The target is an HNH endonuclease domain-containing protein from Sporosarcina sp. 6E9.

Target sequence: MNNYELTKFIQSRNESHSDEVIINHIENITKRESLIEYRELLLTYSEPRCFYTNATLVEGKSKVVVDHFIPWSFVHSGNLWNFVLTTPSLNSRKGSKLPSNEYINKLFQRNELLTNVKDQNVREEFAKYKESTVEKLYGYAEINGFQTGWTP

Starting minibinder: MDLEKEVEKLSPEQVEKIIVAVLKAAEEHGLYLSDQKNEKTRKAALLLLLRMAKDIFGEDPEKFFKQ

The two are predicted to dock like this:
Amino acid sequence: MNNYELTKFIQSRNESHSDEVIINHIENITKRESLIEYRELLLTYSEPRCFYTNATLVEGKSKVVVDHFIPWSFVHSGNLWNFVLTTPSLNSRKGSKLPSNEYINKLFQRNELLTNVKDQNVREEFAKYKESTVEKLYGYAEINGFQTGWTP
Amino acid sequence: MDLEKEVEKLSPEQVEKIIVAVLKAAEEHGLYLSDQKNEKTRKAALLLLLRMAKDIFGEDPEKFFKQ
């Protein structure tokens, strides 16, 4: 069942919801499965370390999650350049906060390494990537009232 | 164009229509922005989204007001 057909099925049961709300919900479910794929890409092409603490992520992939560097509540995009590895507990503690400014340059250094890997899927993820986009999104999130200065 | 003055002229229905249009334009640039529910008013959210679209994607805000 494709996303359009699933949207129409859900819509027939929830007539009060707009098509756009239902489509966005289905796209969020689909992107959740994509986060699993992004986790595997990050584990393949980078060391299994928490982005924020540098602590080694332990055995068993249930203790490794993908965090949105710029929070999902501001940017829904499933882009590899915005994804970092961490623990479930740190991801939960961070919530919708912006990491401290010191982590912006760390993200740029991490993304530079990823732009150099020989993998077409990774290269496509960075095709439209600009460091200035991250800086602007961070700034606009701060103006929009997102809490800043989060540290592990 | 004075975005603040133009946004202030809009009805609530027009505000929501333009928000959707800006979000769709961002998707064409590969960015799925939220509809900025954290803003105190929907006009404030629209103004933020229009400024982001111009600054980040180079989208001319006037295109969203012609319809």

All structures here are computed, as is every verdict on binding; nothing is measured.

The first mutant changes binder Val20 to Lys and Met52 to Phe, and ranks far lower than the starting design. Val20, in helix 2, originally rests against target Glu20, while Met52, in helix 3, lies against target Phe74 and Tyr140. The mutant has no reliable docked position. A rigid ring may fit those aromatics less well than flexible methionine, but either mutation could be responsible.

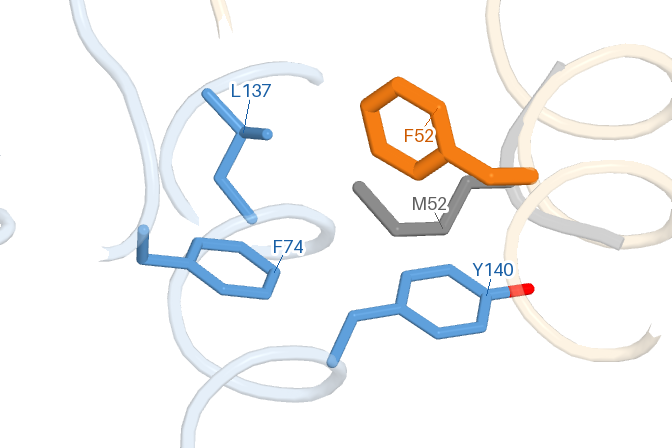
Met52 to Phe is overlaid on the earlier pose, with the old side chain gray, the new one orange, and target Phe74, Leu137 and Tyr140 blue. Here and below, any dashes link polar atoms that lie close in one sampled model; the text counts only contacts that most of the models share.

Asp55 to Ser, in binder helix 3, is expected to hurt. The aspartate forms a salt bridge with target Lys136 and a hydrogen bond with target Tyr140. Serine keeps the backbone hydrogen bond to Lys136 and still touches Tyr140, but loses those side-chain bonds, probably because it is short and uncharged.

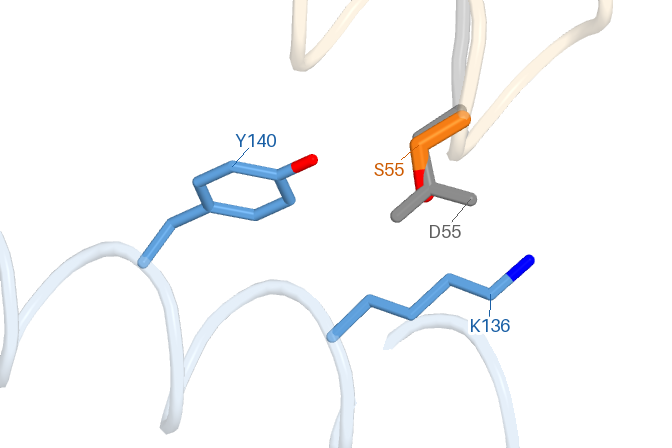
Asp55 to Ser is shown beside target Lys136 and Tyr140.

Asp55 to Ala also reduces predicted binding. The binder shifts, and alanine retains the same contacts as serine. Since alanine suits a helix well, the missing carboxylate is a likelier cause than a weakened helix.

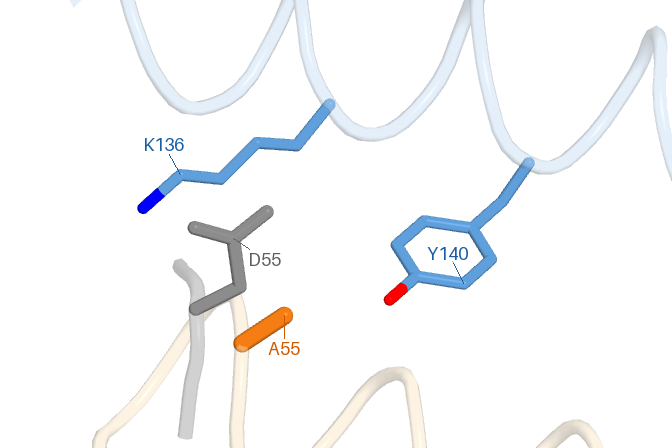
Asp55 to Ala appears with target Lys136 and Tyr140.

Combining His29 to Ile with Leu31 to Met gives a large predicted loss. In the incumbent, His29 of helix 2 only grazes target Lys128, whereas loop residue Leu31 sits in a hydrophobic patch of target Val75, Trp81 and Leu137. Methionine may fit that patch poorly, but no dependable complex emerges to check this against.

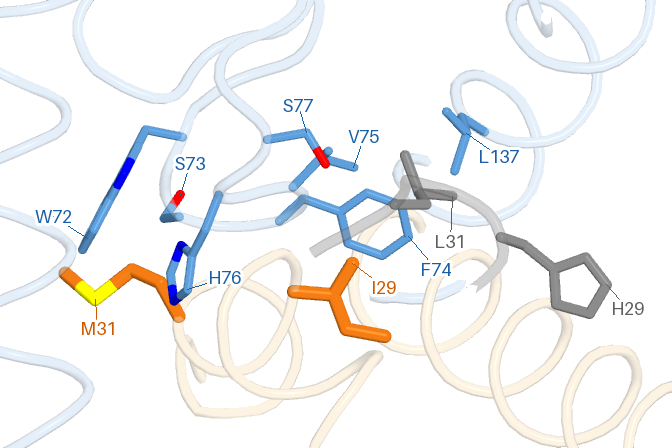
Leu31 to Met and His29 to Ile are overlaid on the earlier pose, near target residues Trp72 through Ser77 and Leu137.

With Leu48 to Gln and Asp55 to Leu, predicted binding is greatly reduced. Leu48, in helix 3, normally leans on target Tyr140 and Asn144. The pair makes that side chain polar and removes the charge facing target Lys136. Both could contribute to the binder's now uncertain placement.

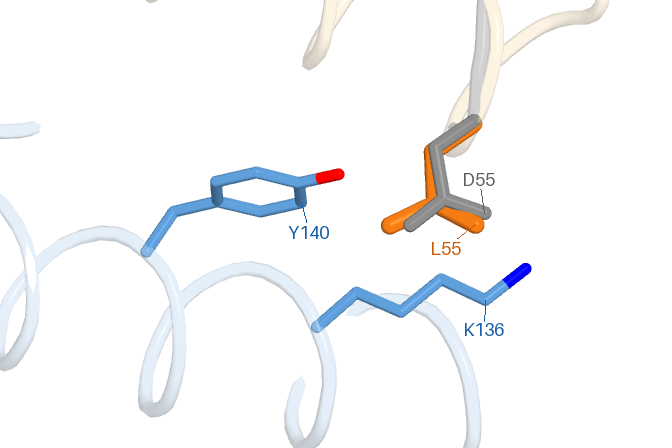
Asp55 to Leu is superimposed on the earlier pose beside target Lys136 and Tyr140.

Leu33 to Lys plus Glu39 to Tyr ranks far lower. Both original loop residues make only glancing contact, Leu33 with target Phe74, Val75, His76 and Leu137, and Glu39 with target Asn144. A charge beside those mostly hydrophobic neighbors of Leu33 may be costly, though the modelled complex is too uncertain to show it.

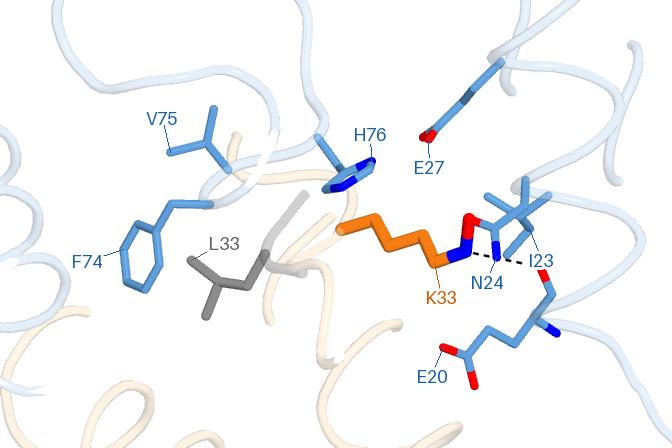
Leu33 to Lys is drawn with target residues including Glu20, Glu27, Phe74 and His76.

Leu33 to Tyr, on its own, is a predicted loss. The ring settles against target Leu137 and the binder moves, bringing its Val20 to target His17. Meanwhile, binder Ser34 loses its side-chain hydrogen bond to the backbone of target Phe74, and binder Gln36 loses contact with the same residue. The added bulk seems to gain a contact at its neighbors' expense.

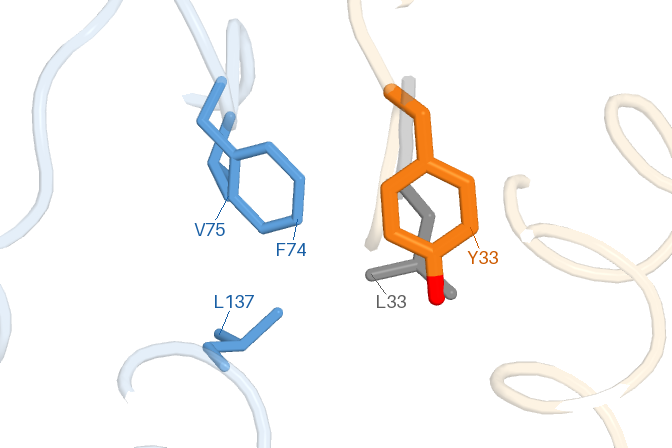
Leu33 to Tyr is shown with target Phe74, Val75 and Leu137.

Gln36 to Phe together with Ala45 to Val is expected to hurt badly. Loop residue Gln36 touches target Phe74 and hydrogen bonds to target Asn144, while Ala45, in helix 3, has no lasting contact with the target. Phenylalanine cannot make that bond, and branched valine may disturb the helix, but the mutant yields no trustworthy arrangement that would distinguish these ideas.

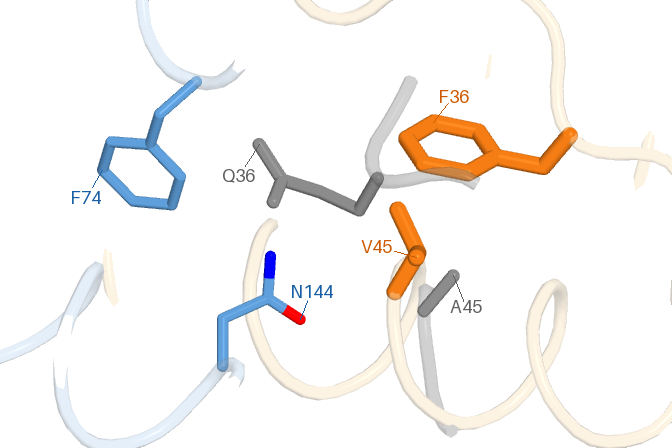
Gln36 to Phe and Ala45 to Val are overlaid on the earlier pose with target Phe74 and Asn144.

Asp55 to Trp ranks far below the incumbent. A bulky, neutral ring replaces the partner of target Lys136 and Tyr140, and the binder can no longer be placed convincingly. The drop exceeds that for serine or alanine, suggesting crowding on top of the lost charge.

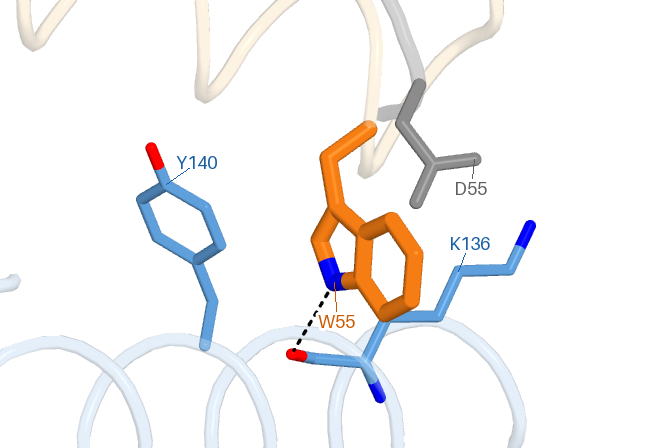
Asp55 to Trp is drawn with target Lys136 and Tyr140.

Pairing Leu31 to Met with Asp55 to Thr sharply reduces predicted binding. This alters both the contact with target Val75, Trp81 and Leu137 and the side chain that pairs with target Lys136, leaving no clear binding mode. Both Met31 mutants fare poorly, but neither isolates methionine.

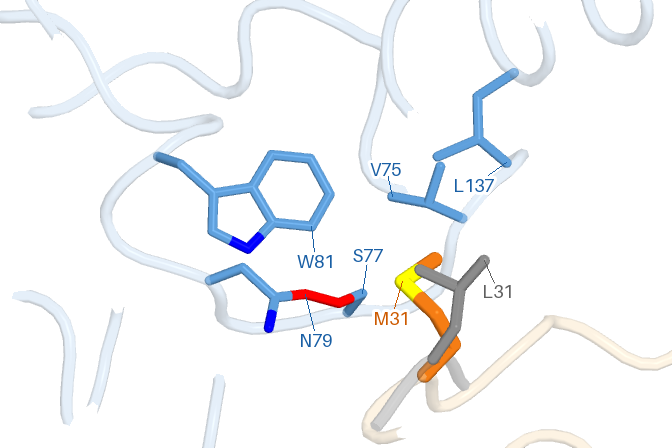
Leu31 to Met appears with target Val75, Ser77, Asn79, Trp81 and Leu137.

Leu31 to Ile with Glu39 to Asp brings a large predicted gain, and this mutant becomes the incumbent. The binder repositions, with Ile31 holding on to target Trp81 but leaving Val75 and Leu137. Asp39 lacks even the glutamate's faint contact with target Asn144, and binder Ser34 gives up its side-chain bond to the backbone of target Phe74. These losses do not explain the gain. Perhaps branched isoleucine favors a loop shape that seats better, but the two mutations are not separated here.

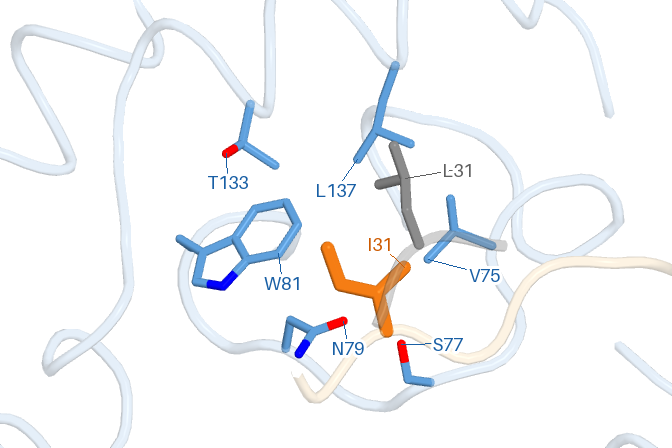
Leu31 to Ile is shown among target residues including Val75, Trp81, Thr133 and Leu137.

On this new background, Asp55 to Trp is again a large predicted loss. Once more there is no credible docking, which suggests that the altered loop has not made the site at target Lys136 and Tyr140 any more tolerant of tryptophan.

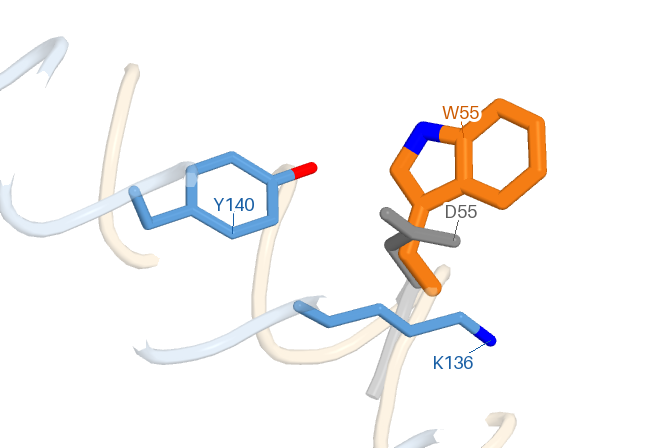
Asp55 to Trp is laid over the incumbent's pose beside target Lys136 and Tyr140.

Ser34 to Trp with Lys40 to Leu ranks much lower. In the binder's loop, Ser34 hydrogen bonds to the backbone of target Ser73, and Lys40 rests on target Asn144. Tryptophan loses that bond, keeps the backbone pairing with target Phe74, and reaches target His17, Ile22 and His25, while Leu40 meets target Ile10. The binder shifts, and its Gln36 and Leu48 lose their hold on Asn144. The new contacts apparently draw it away from a better position.

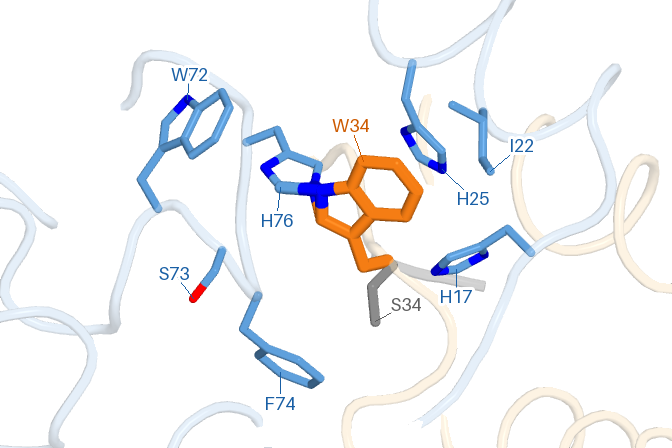
Ser34 to Trp is shown with the old binder overlaid on the new pose, near target His17, Ile22, His25, Ser73, Phe74 and His76.

Tyr32 to Ile plus Gln36 to Met improves predicted binding, and both are carried forward. Loop residue Ile32 preserves the tyrosine's backbone hydrogen bonds to target His76 and Ser77 and adds contact with target Glu27. Met36 gives up the hydrogen bond to target Asn144 but stays against target Phe74. A flexible, nonpolar side chain may suit that ring better, although the credit could belong to either mutation.

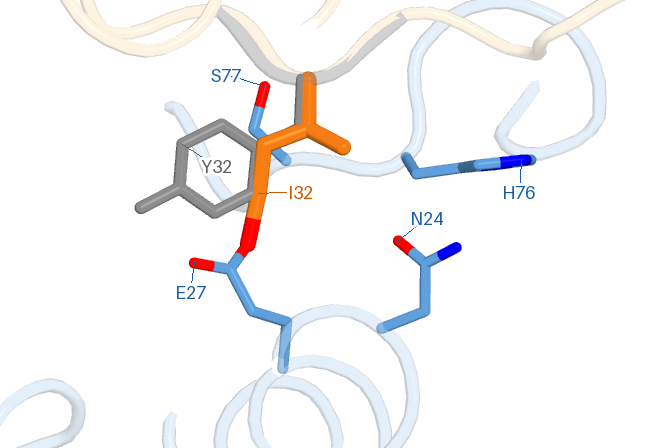
Tyr32 to Ile is shown with the old binder overlaid on the new pose, beside target Asn24, Glu27, His76 and Ser77.

Leu33 to His is expected to hurt considerably. Where leucine only brushes the target, histidine presses on target Phe74, and the binder moves. Binder Ile31, Lys37 and Lys40 gain contacts with target Leu137, Phe146 and Ile143, respectively. However, binder Met36 leaves Phe74, Lys40 leaves target Asn144, and binder Glu28 loses its backbone hydrogen bond to target Lys128. As with tyrosine, a ring here seems to displace useful neighbors.

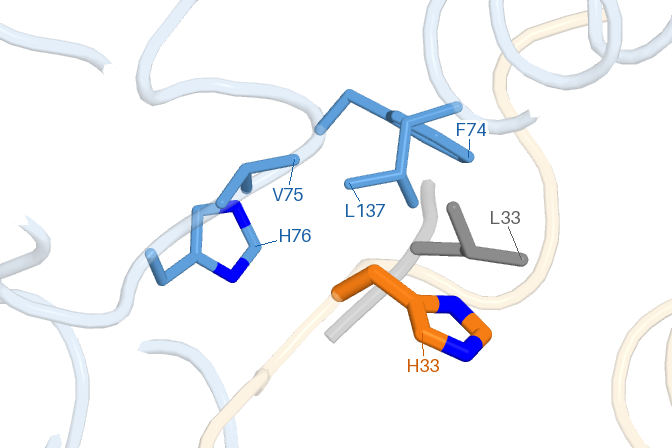
Leu33 to His appears with target Phe74, Val75, His76 and Leu137.

Asp39 to Glu, which restores the starting residue, ranks higher and is kept. Aspartate has no persistent partner on the target, whereas glutamate hydrogen bonds to target Asn144, although binder Lys40 loses its contact there. The extra methylene probably supplies the reach. This also hints that Ile31 drives the earlier gain, though the background has since changed.

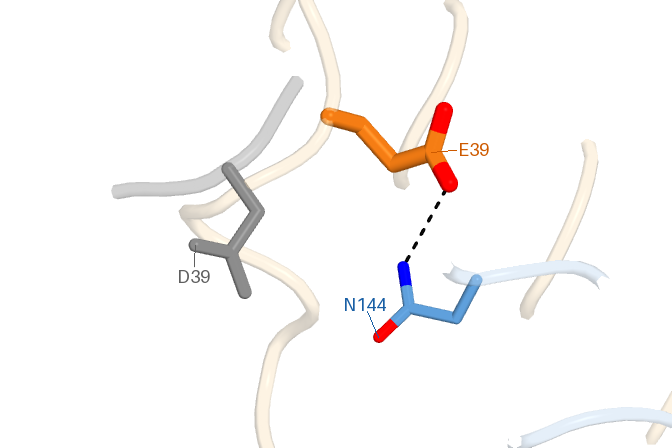
Asp39 to Glu is shown beside target Asn144, with the old binder overlaid on the new pose.

Ile32 to Gln with Leu48 to Ile is a predicted loss. Gln32 keeps most contacts with target His76 and Ser77, but not the backbone-to-backbone bond that the incumbent makes with Ser77. Ile48 only skims target Tyr140 and Asn144, where leucine sits snugly. Either loosening could account for the result.

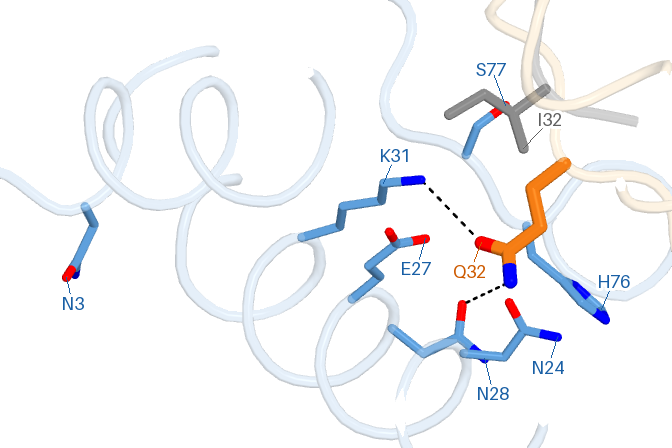
Ile32 to Gln is drawn with target residues including Asn24, Glu27, His76 and Ser77.

The best design overall carries Leu31 to Ile, Tyr32 to Ile and Gln36 to Met. It ranks far higher than the start, and its interface is confidently predicted.

Final sequence: MDLEKEVEKLSPEQVEKIIVAVLKAAEEHGIILSDMKNEKTRKAALLLLLRMAKDIFGEDPEKFFKQ

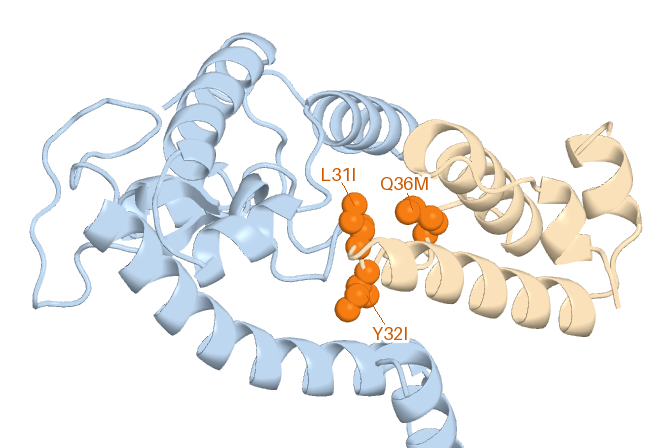
The whole final complex is shown with the target pale blue, the binder pale orange, and side chains that differ from the start as orange spheres.

Against this target, the predictions favor a binder loop that hydrogen bonds along target Ser73 to Ser77, largely through the backbone of binder positions 32 and 34. The preferred loop has a branched hydrophobic Ile31 against target Trp81, Ile32 over target His76 and Ser77, a small polar Ser34, and a flexible Met36 on target Phe74, though the gain at 32 and 36 is known only as a pair. At binder position 39, glutamate is favored over aspartate, apparently for its reach to target Asn144.

On helix 3, the predictions favor keeping hydrophobic Leu48, Met52 and the untested Ile56 around target Tyr140, with the best evidence supporting the Asp55 carboxylate opposite target Lys136. They argue against neutral or bulky replacements at binder position 55, rings in place of Leu33, and large loop side chains that gain contacts while pulling their neighbors off target Phe74 or Asn144.